# Binder Design Problems on a Sulfur Carrier Protein

The target is the molybdopterin synthase sulfur carrier subunit from the Asgard group.

Target sequence: MTIKIEFRGPLESHGIQTTYHVDVQTRRRVRDVLDGLLQQNGGLEEIFSNLRTIEQNTMILLNEKDVTLFDGLDTKIEDGDNLLVLPLVHGG

Starting binder sequence: MEELEEALERLSPEFREKFEKFVEYLGDPDKIELMYEYIEEDPEEFQKVFAEVADIVLKSLEQ

In silico complex, binder last:
């Protein structure tokens, strides 16, 4: 099972990969997927720091809808889902 | 809030209309505040970054 995760905004100017495909063997939450990416990608961790910072400073779309319409970071991921992460702060 | 009003005037009228609808839909006051702070700091960059995302979200609402 694979989901697609895209990071948008000025992050591309930092030379960081913006599109990720994550293999999810069990049903997982949005927070679990993002946390895994941060732990595996030092470049992302340098920009976003941790899940708390992401929750505060970004907008996250699950299949083009804000996760706050569901369970926020606790929203469960299904096969074929698409996440879009958009920083809401300048210079990030 | 004179600085914010001046920054908002630098956004195109078309973008401002989309942004206002997006803000009403988003309904998250903390994140809305961050977006206004971004606009105040660099309205042209904000418009550039958010134009594509705003279109995506607003189109998804029409369905």
């Amino acid at each position: 099972m694979t989901i697609k995760i895209e990071f948008r905004g000025p992050l591309e100017s930092h030379g960081i990969q913006t599109t990720y495909h994550v293999d999810v063997q069990t049903r997982r939450r949005v927070r679990d997927v993002l946390d895994g990416l941060l732990q595996q990608n030092g470049g992302l961790e340098e920009i976003f720091s941790n899940l708390r910072t992401i929750e505060q400073n970004t907008m996250i779309l699950l299949n083009e809808k804000d996760v706050t319409l569901f369970d926020g970071l606790d929203t469960k991921i299904e096969d074929g889902d698409n996440l879009l992460v958009l920083p809401l702060v300048h210079g990030g | 809030m004179e600085e914010l009003e001046e920054a908002l005037e630098r956004l195109s009228p078309e973008f401002r209309e989309k942004f206002e609808k997006f803000v009403e839909y988003l309904g998250d006051p903390d994140k809305i505040e961050l977006m206004y702070e971004y606009i105040e700091e660099d309205p042209e960059e904000f418009q550039k970054v958010f134009a594509e995302v705003a279109d995506i979200v607003l189109k998804s609402l029409e369905q």

The structures and the changes in binding described here are a computational model's predictions; none of them has been observed in an experiment.

## K31S/M35R/E45I

Problem: The starting design is the current lead. On its helix 3, K31 makes a side-chain H-bond to the backbone of the target's T58 and packs on the target's L88, which M35 also covers. E45, on helix 4, only grazes the target's P10 and H90. What happens when K31 becomes serine, M35 arginine and E45 isoleucine?

Solution: Predicted binding is far weaker, and the lead stays as it is. The model no longer places this mutant reliably on the target, so there are no new contacts to read. One likely factor is M35R, which puts a charge where a greasy side chain met a leucine, but the three substitutions are not separated.

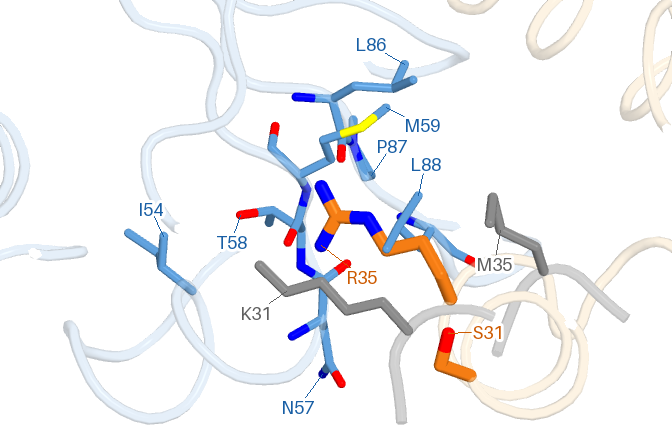
K31S and M35R, with the mutant laid onto the earlier design's pose: old side chains gray, new ones orange, and target residues including T58, M59 and L88 blue. These views use one predicted model apiece and draw its polar contacts as dashes; the text goes by what most predictions agree on, which may be fewer bonds.

## Y25A/L34Y/E45L

Problem: Y25 on helix 2 makes slight contact with the target's L69. L34 on helix 3 packs on L88 and V89 of the target, and E45 sits at the edge near P10 and H90. Can the binder take alanine at 25, tyrosine at 34 and leucine at 45?

Solution: This mutant is predicted to have much lower affinity, and the lead is unchanged. Again the model gives no dependable placement. Tyrosine is larger and more polar than leucine, so it may fit poorly against L88 and V89, though the loss can't be pinned on L34Y alone.

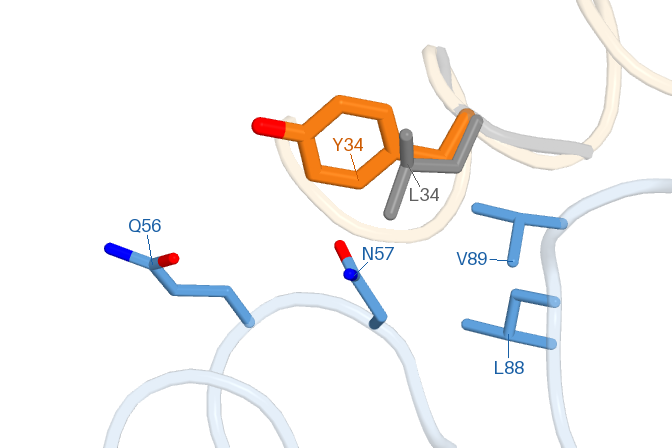
L34Y, with the mutant laid onto the earlier design's pose, near the target's Q56, N57, L88 and V89.

## L26M/G27P/I56R

Problem: L26 and G27 lie in the loop between helices 2 and 3. L26 lightly touches the target's M59 and D66, while G27 has no steady contact. On helix 4, I56 packs on the target's E64, an acidic residue. What do methionine, proline and arginine do at these three places?

Solution: Predicted binding is improved, and all three substitutions carry forward into a new lead. R56 now forms salt bridges with the target's E6 and E64, although the target's R8, of like charge, is close by. M26 packs on M59, P27 brushes D66 and T68, and E45 gains an H-bond to H90. A positive side chain probably suits the acidic pair better than isoleucine does, but the gain belongs to the trio.

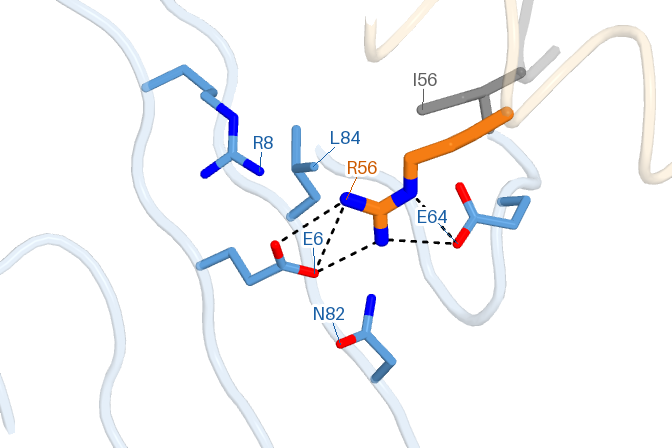
I56R beside the target's E6, R8, E64, N82 and L84.

## F50S/R56K/V57E

Problem: On helix 4 of the current lead, F50 packs on the target's L86 and L88, R56 holds its salt bridges to E6 and E64, and V57 lightly touches L61 and E64. What follows from serine at 50, lysine at 56 and glutamate at 57?

Solution: The combination is computed to be strongly unfavorable, and the lead stands. The mutant has no trustworthy pose. Small, polar serine can't replace the greasy surface of phenylalanine, which is a plausible cause; V57E also brings a negative charge towards E64, and the trial can't divide the blame.

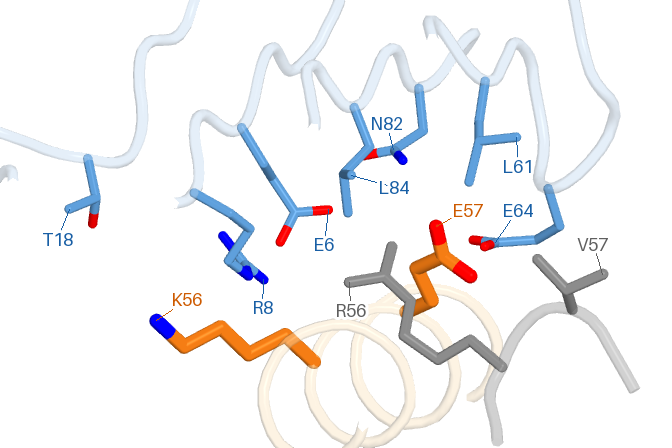
R56K and V57E, with the mutant laid onto the earlier design's pose, near target residues including E6, R8, L61 and E64.

## V53T/V57K

Problem: V53 packs on the target's L84 and L86, one helical turn before V57, which makes light contact with L61 and E64. Do threonine at 53 and lysine at 57 help?

Solution: The pair is predicted to diminish binding, so neither is kept. T53 still packs on L86 but loses L84, and K57 only grazes E64. Elsewhere, F50 loses L88 and R56 loses its salt bridge to E6. Threonine is more polar than valine and probably less at home between two leucines, but the effect of V57K is not isolated.

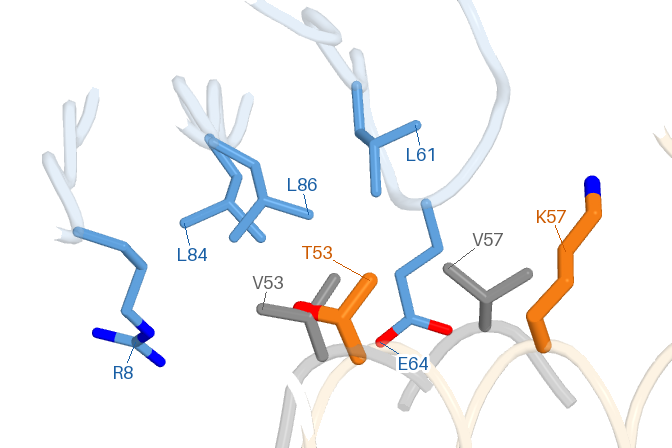
V53T and V57K near the target's R8, L61, E64, L84 and L86.

## Y38F/R56Q

Problem: Y38 on helix 3 packs on L88, V89 and H90 in the target's C-terminal tail. R56 bridges to E6 and E64. One substitution removes a hydroxyl, the other a charge. What does the double mutant do?

Solution: Predicted affinity is lower, and the lead keeps both original residues. F38 holds all three tail contacts, whereas Q56 only brushes E64 and has no salt bridge. E45 also loses its H-bond to H90, while S60 gains one to the backbone of E64. The missing charge at 56 is the likelier cause, though Y38F may contribute.

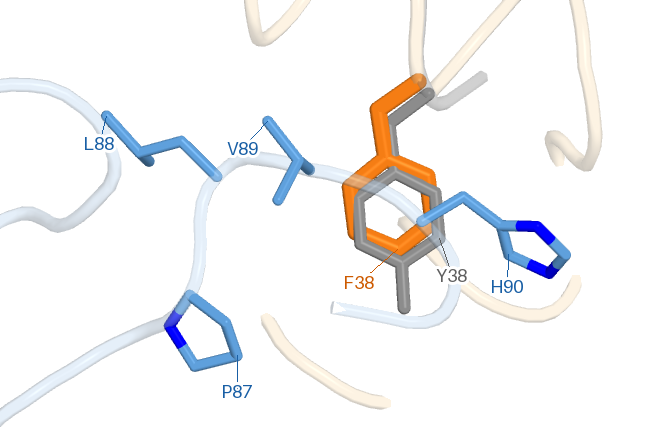
Y38F near the target's P87, L88, V89 and H90.

## M26I/R56I

Problem: M26 packs on the target's M59 from the loop, and R56 makes its salt bridges at the other side of the interface. How does the lead respond to isoleucine at both positions?

Solution: Predicted binding is weaker, and the lead remains. I26 still packs on M59, and I56 packs on E64 but can't pair with its charge. The loss of the salt bridges fits the result, with some doubt left by M26I.

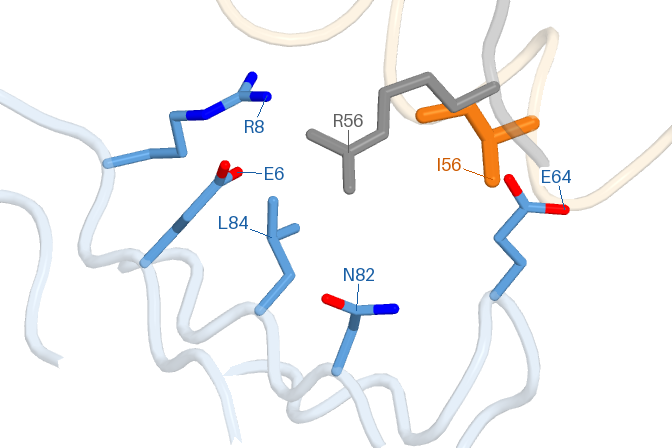
R56I near the target's E6, R8, E64, N82 and L84.

## L34F/E52R/R56S

Problem: L34 packs on L88 and V89. E52 on helix 4 forms a salt bridge with the target's R8, despite the like charge of E6 nearby, and R56 bridges to E6 and E64. What if these become phenylalanine, arginine and serine?

Solution: Predicted binding is reduced by a large margin, and nothing is carried forward. The mutant isn't confidently placed. E52R would set arginine near arginine while R56S removes the partner of two acids, so lost charge matching is a reasonable suspicion; the part played by L34F is unknown.

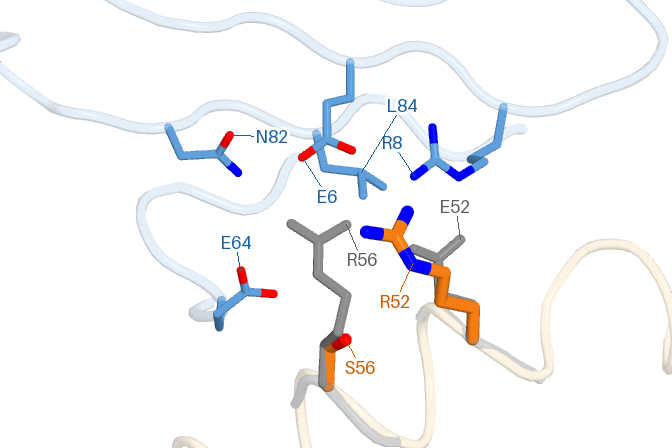
R56S and E52R, with the mutant laid onto the earlier design's pose, near the target's E6, R8, E64, N82 and L84.

## E41D/E45K

Problem: E41, at the end of helix 3, H-bonds to the target's H90 and packs on it. E45, at the start of helix 4, H-bonds to the same histidine. Does a shorter acid at 41, with a lysine at 45, change the balance?

Solution: Predicted binding is essentially unchanged, so the lead stays. D41 merely grazes H90, while K45 packs on it without the H-bond. This edge of the interface seems tolerant, perhaps because several binder residues share H90.

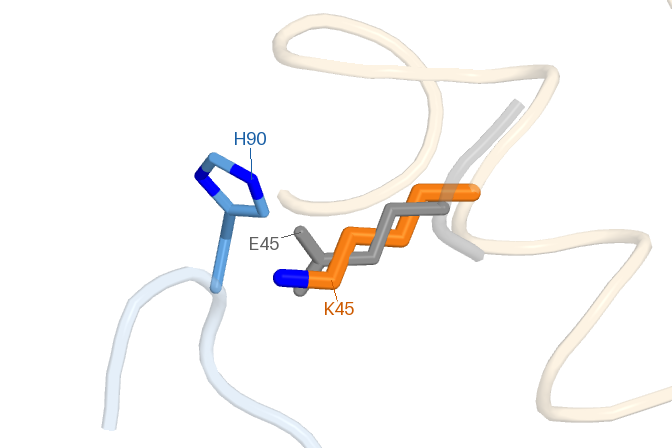
E45K beside the target's H90.

## E2S/A51E/V53A

Problem: E2, near the N-terminus, and A51, on helix 4, have no steady contact with the target. V53 packs on L84 and L86. What is the effect of serine, glutamate and alanine here?

Solution: The mutant is predicted to boost binding, and it becomes the current lead with all three substitutions. S2 and E51 still touch nothing steadily, and A53 keeps L86 but gives up L84. P27 now packs on D66 and L69, and M35 on M59, while L34 loses V89 and R56 no longer packs on E64. The contacts show both gains and losses, so they don't settle which substitution helps.

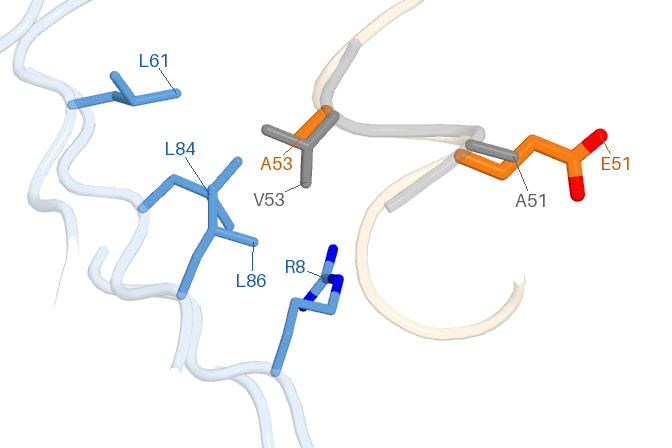
V53A and A51E near the target's R8, L61, L84 and L86.

## D42Q/E52R

Problem: D42, in the loop between helices 3 and 4, H-bonds to H90 and packs on it. E52 keeps its salt bridge to R8, with E6 close by. What do glutamine at 42 and arginine at 52 do?

Solution: Predicted affinity is far lower, and the lead is retained. Q42 packs on H90 but loses the H-bond. R52 sits near R8, so an attraction has become a repulsion, which is the probable main fault. P27 also loses D66 and L69. D42Q may add to the damage.

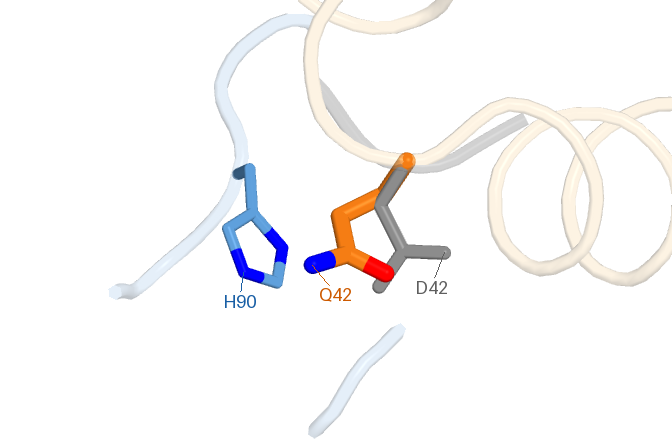
D42Q beside the target's H90.

## R56I/E62A

Problem: R56 still forms salt bridges with E6 and E64. E62, near the C-terminal end of helix 4, has no steady target contact. Does the improved lead tolerate isoleucine at 56 and alanine at 62?

Solution: It does not: the pair is computed to be highly unfavorable, and the lead is kept. I56 packs on E64 without a salt bridge, and A62 touches nothing. P27 and M35 lose their recent contacts, though L34 regains V89. Loss of the positive charge at 56 is the simplest explanation, but E62A isn't tested separately.

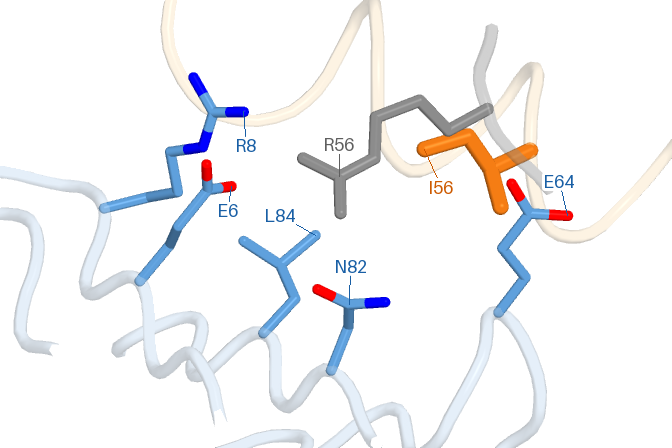
R56I near the target's E6, R8, E64, N82 and L84.

## K31H/E41R

Problem: K31 now H-bonds through its side chain to the backbone of both E55 and T58 of the target, and packs on L88. E41 packs on H90. Can histidine and arginine stand in for them?

Solution: Predicted binding is about level with the lead, which doesn't change. H31 keeps L88 but loses the H-bonds, and R41 still packs on H90. The retained packing may be enough to offset what is lost.

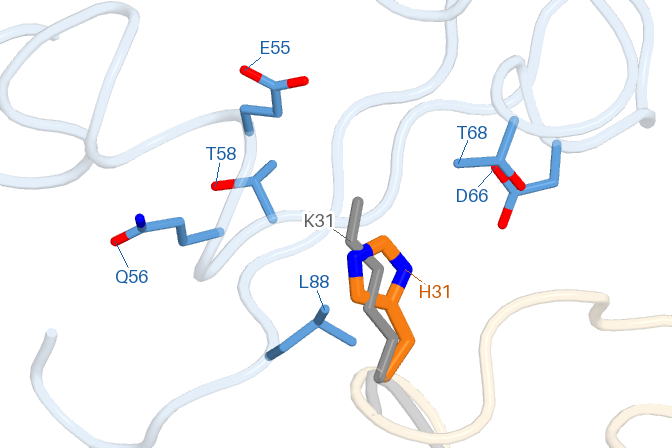
K31H near target residues including E55, T58 and L88.

## M26W/Y38L

Problem: M26 packs on M59, and Y38 packs on the target's P87, L88, V89 and H90. What does a swap to tryptophan in the loop and leucine on helix 3 bring?

Solution: Predicted binding is reduced, and both residues revert. W26 reaches M59, L61 and D66, yet this wider contact doesn't rescue the mutant. L38 loses P87, and D42 loses its contacts with H90. Leucine lacks tyrosine's aromatic ring, which may matter along the tail, but M26W could be at fault too.

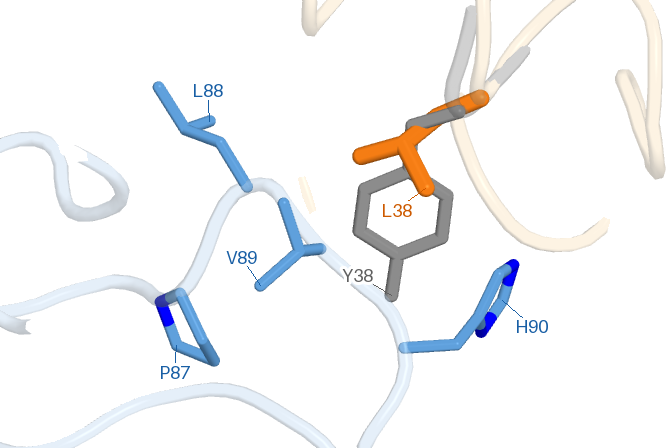
Y38L near the target's P87, L88, V89 and H90.

## D28T/E41R

Problem: D28, in the loop before helix 3, barely reaches the target's T68. E41 packs on H90. What do threonine and arginine do?

Solution: The model sees no real difference in binding, and the lead holds. T28 still only grazes T68, R41 still packs on H90, and P27 loses D66. Both positions look permissive, which fits their modest contacts.

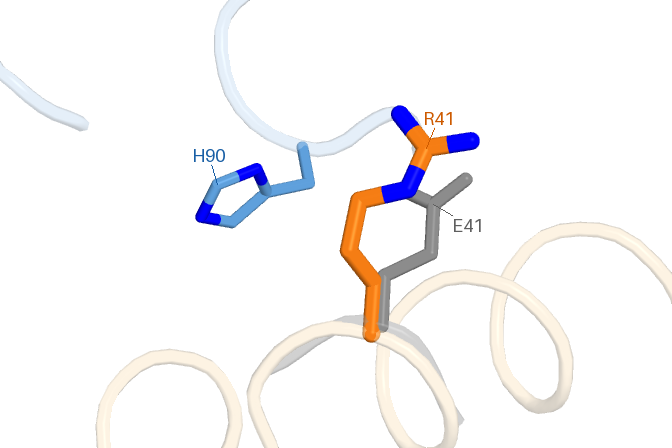
E41R beside the target's H90.

## L4R/A7V

Problem: L4 and A7 are on helix 1, with no steady contact to the target. Can arginine and valine there matter at all?

Solution: Predicted binding is stronger, and both substitutions join the current lead. Neither new residue touches the target; the one added contact is P27 packing on T68. The interface doesn't explain the gain. An indirect effect through the binder's own fold is possible, but not shown.

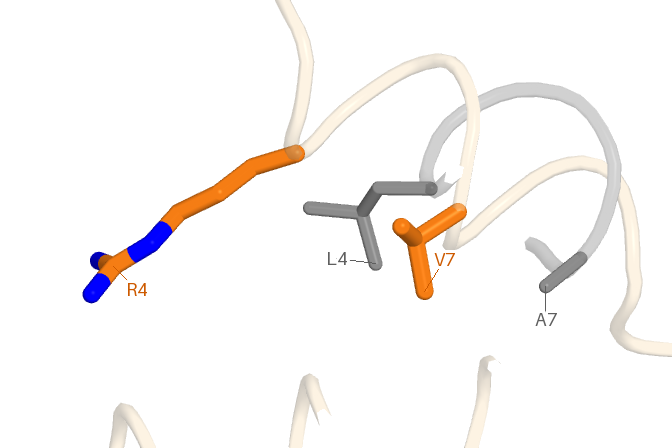
L4R and A7V, with the old binder laid onto the new pose and no target residue close enough to be drawn.

## M26L/E52D

Problem: M26 packs on M59 and L61, and E52 forms its salt bridge with R8. Both substitutions keep the general character of the side chain. Is that enough?

Solution: Predicted binding is unchanged, near enough, so the lead stays put. L26 packs on M59 but not L61, D52 preserves the salt bridge, and F22 loses M59. Conserving greasiness at 26 and negative charge at 52 probably limits the cost.

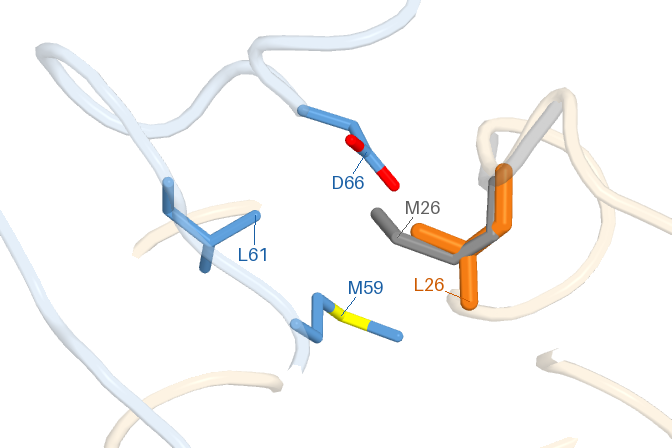
M26L near the target's M59, L61 and D66.

## E37K/L61A

Problem: E37, on helix 3, and L61, near the end of helix 4, have no steady target contact. What do lysine and alanine do there?

Solution: The pair is computed to be favorable, and the lead now includes both. K37 and A61 make no steady contact either, and no other contact change accounts for the gain. Its source remains open.

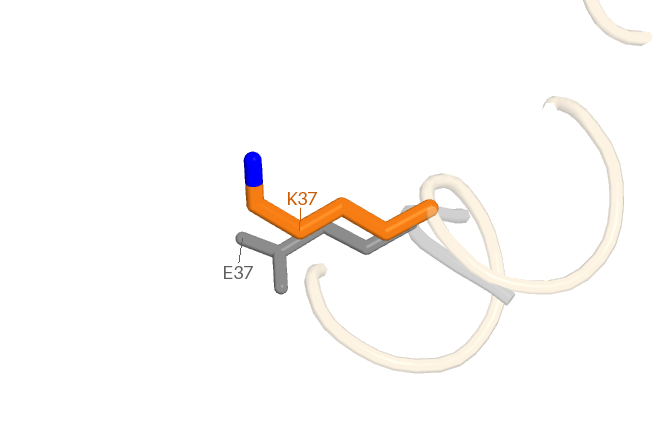
E37K, with no target residue close enough to be drawn.

## M26L/P27H

Problem: In the loop, M26 packs on M59 and L61, and its neighbor P27 packs on D66 and L69. What happens with leucine and histidine side by side?

Solution: Predicted binding is far weaker, and the lead is not replaced. L26 keeps M59 but loses L61; H27 keeps L69 but loses D66. Since M26L costs little alongside E52D, the more polar histidine at 27 is the stronger suspect, though the two may act together.

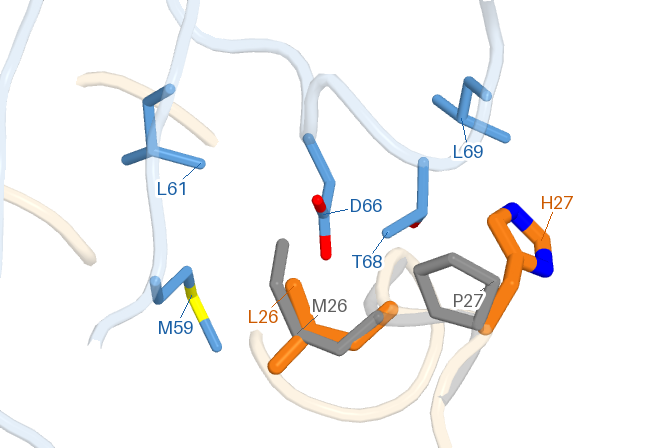
M26L and P27H near the target's M59, L61, D66, T68 and L69.

## The Final Design

The best design is the lead formed by E37K/L61A. It also carries L26M/G27P/I56R, E2S/A51E/V53A and L4R/A7V, and its predicted binding is far stronger than that of the starting design.

Final binder sequence: MSEREEVLERLSPEFREKFEKFVEYMPDPDKIELMYKYIEEDPEEFQKVFEEAADRVLKSAEQ

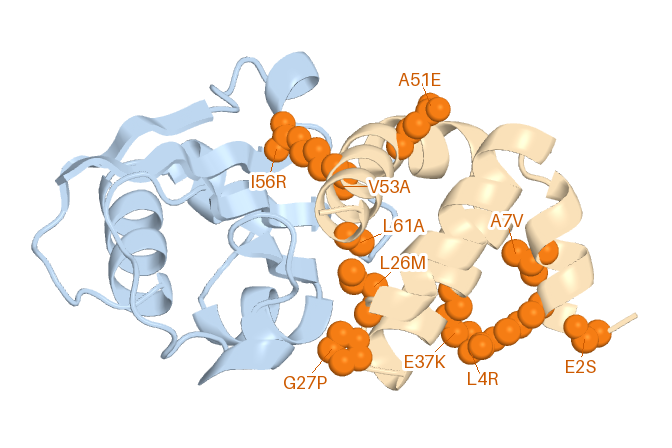
The whole final complex, with the target pale blue, the binder pale orange, and the side chains that differ from the start shown as orange spheres.

## What This Target Wants from a Binder

The predictions favor a greasy center with matched charges beside it. Against the target's L86, P87, L88 and V89, the final design uses L34, M35, Y38, V49, F50 and A53. Polar, charged or bulkier replacements at 34, 35 and 50 appear only in mutants that fare far worse, always in company. Position 53 accepts alanine within an improved trio, while threonine appears in a weaker pair. Tyrosine is the safest choice at 38, since both mutants that replace it lose ground, though each also changes another residue.

Charge needs the most care. Arginine at 56 faces the target's E6 and E64, and every mutant that replaces it, whether with lysine, glutamine, serine or isoleucine, is predicted to bind less well. No trial changes it alone, but the pattern is consistent. At 52, an acid suits the target's R8: aspartate is tolerated, while both mutants with arginine do far worse.

In the loop, methionine at 26 meets M59 and L61, and leucine can be tolerated. Proline at 27 is worth keeping, and histidine there is best avoided. Near H90, position 41 is forgiving, and 45 accepts glutamate or lysine, whereas its greasy replacements occur only in failing combinations. D42 offers an H-bond to H90, but its own importance is unresolved. K31 reaches the target's backbone, yet histidine is tolerated there.

Finally, positions away from the interface deserve attention. L4R/A7V and E37K/L61A both improve predicted binding without touching the target, so contacts alone don't tell the whole story, and the reason for those gains remains unknown.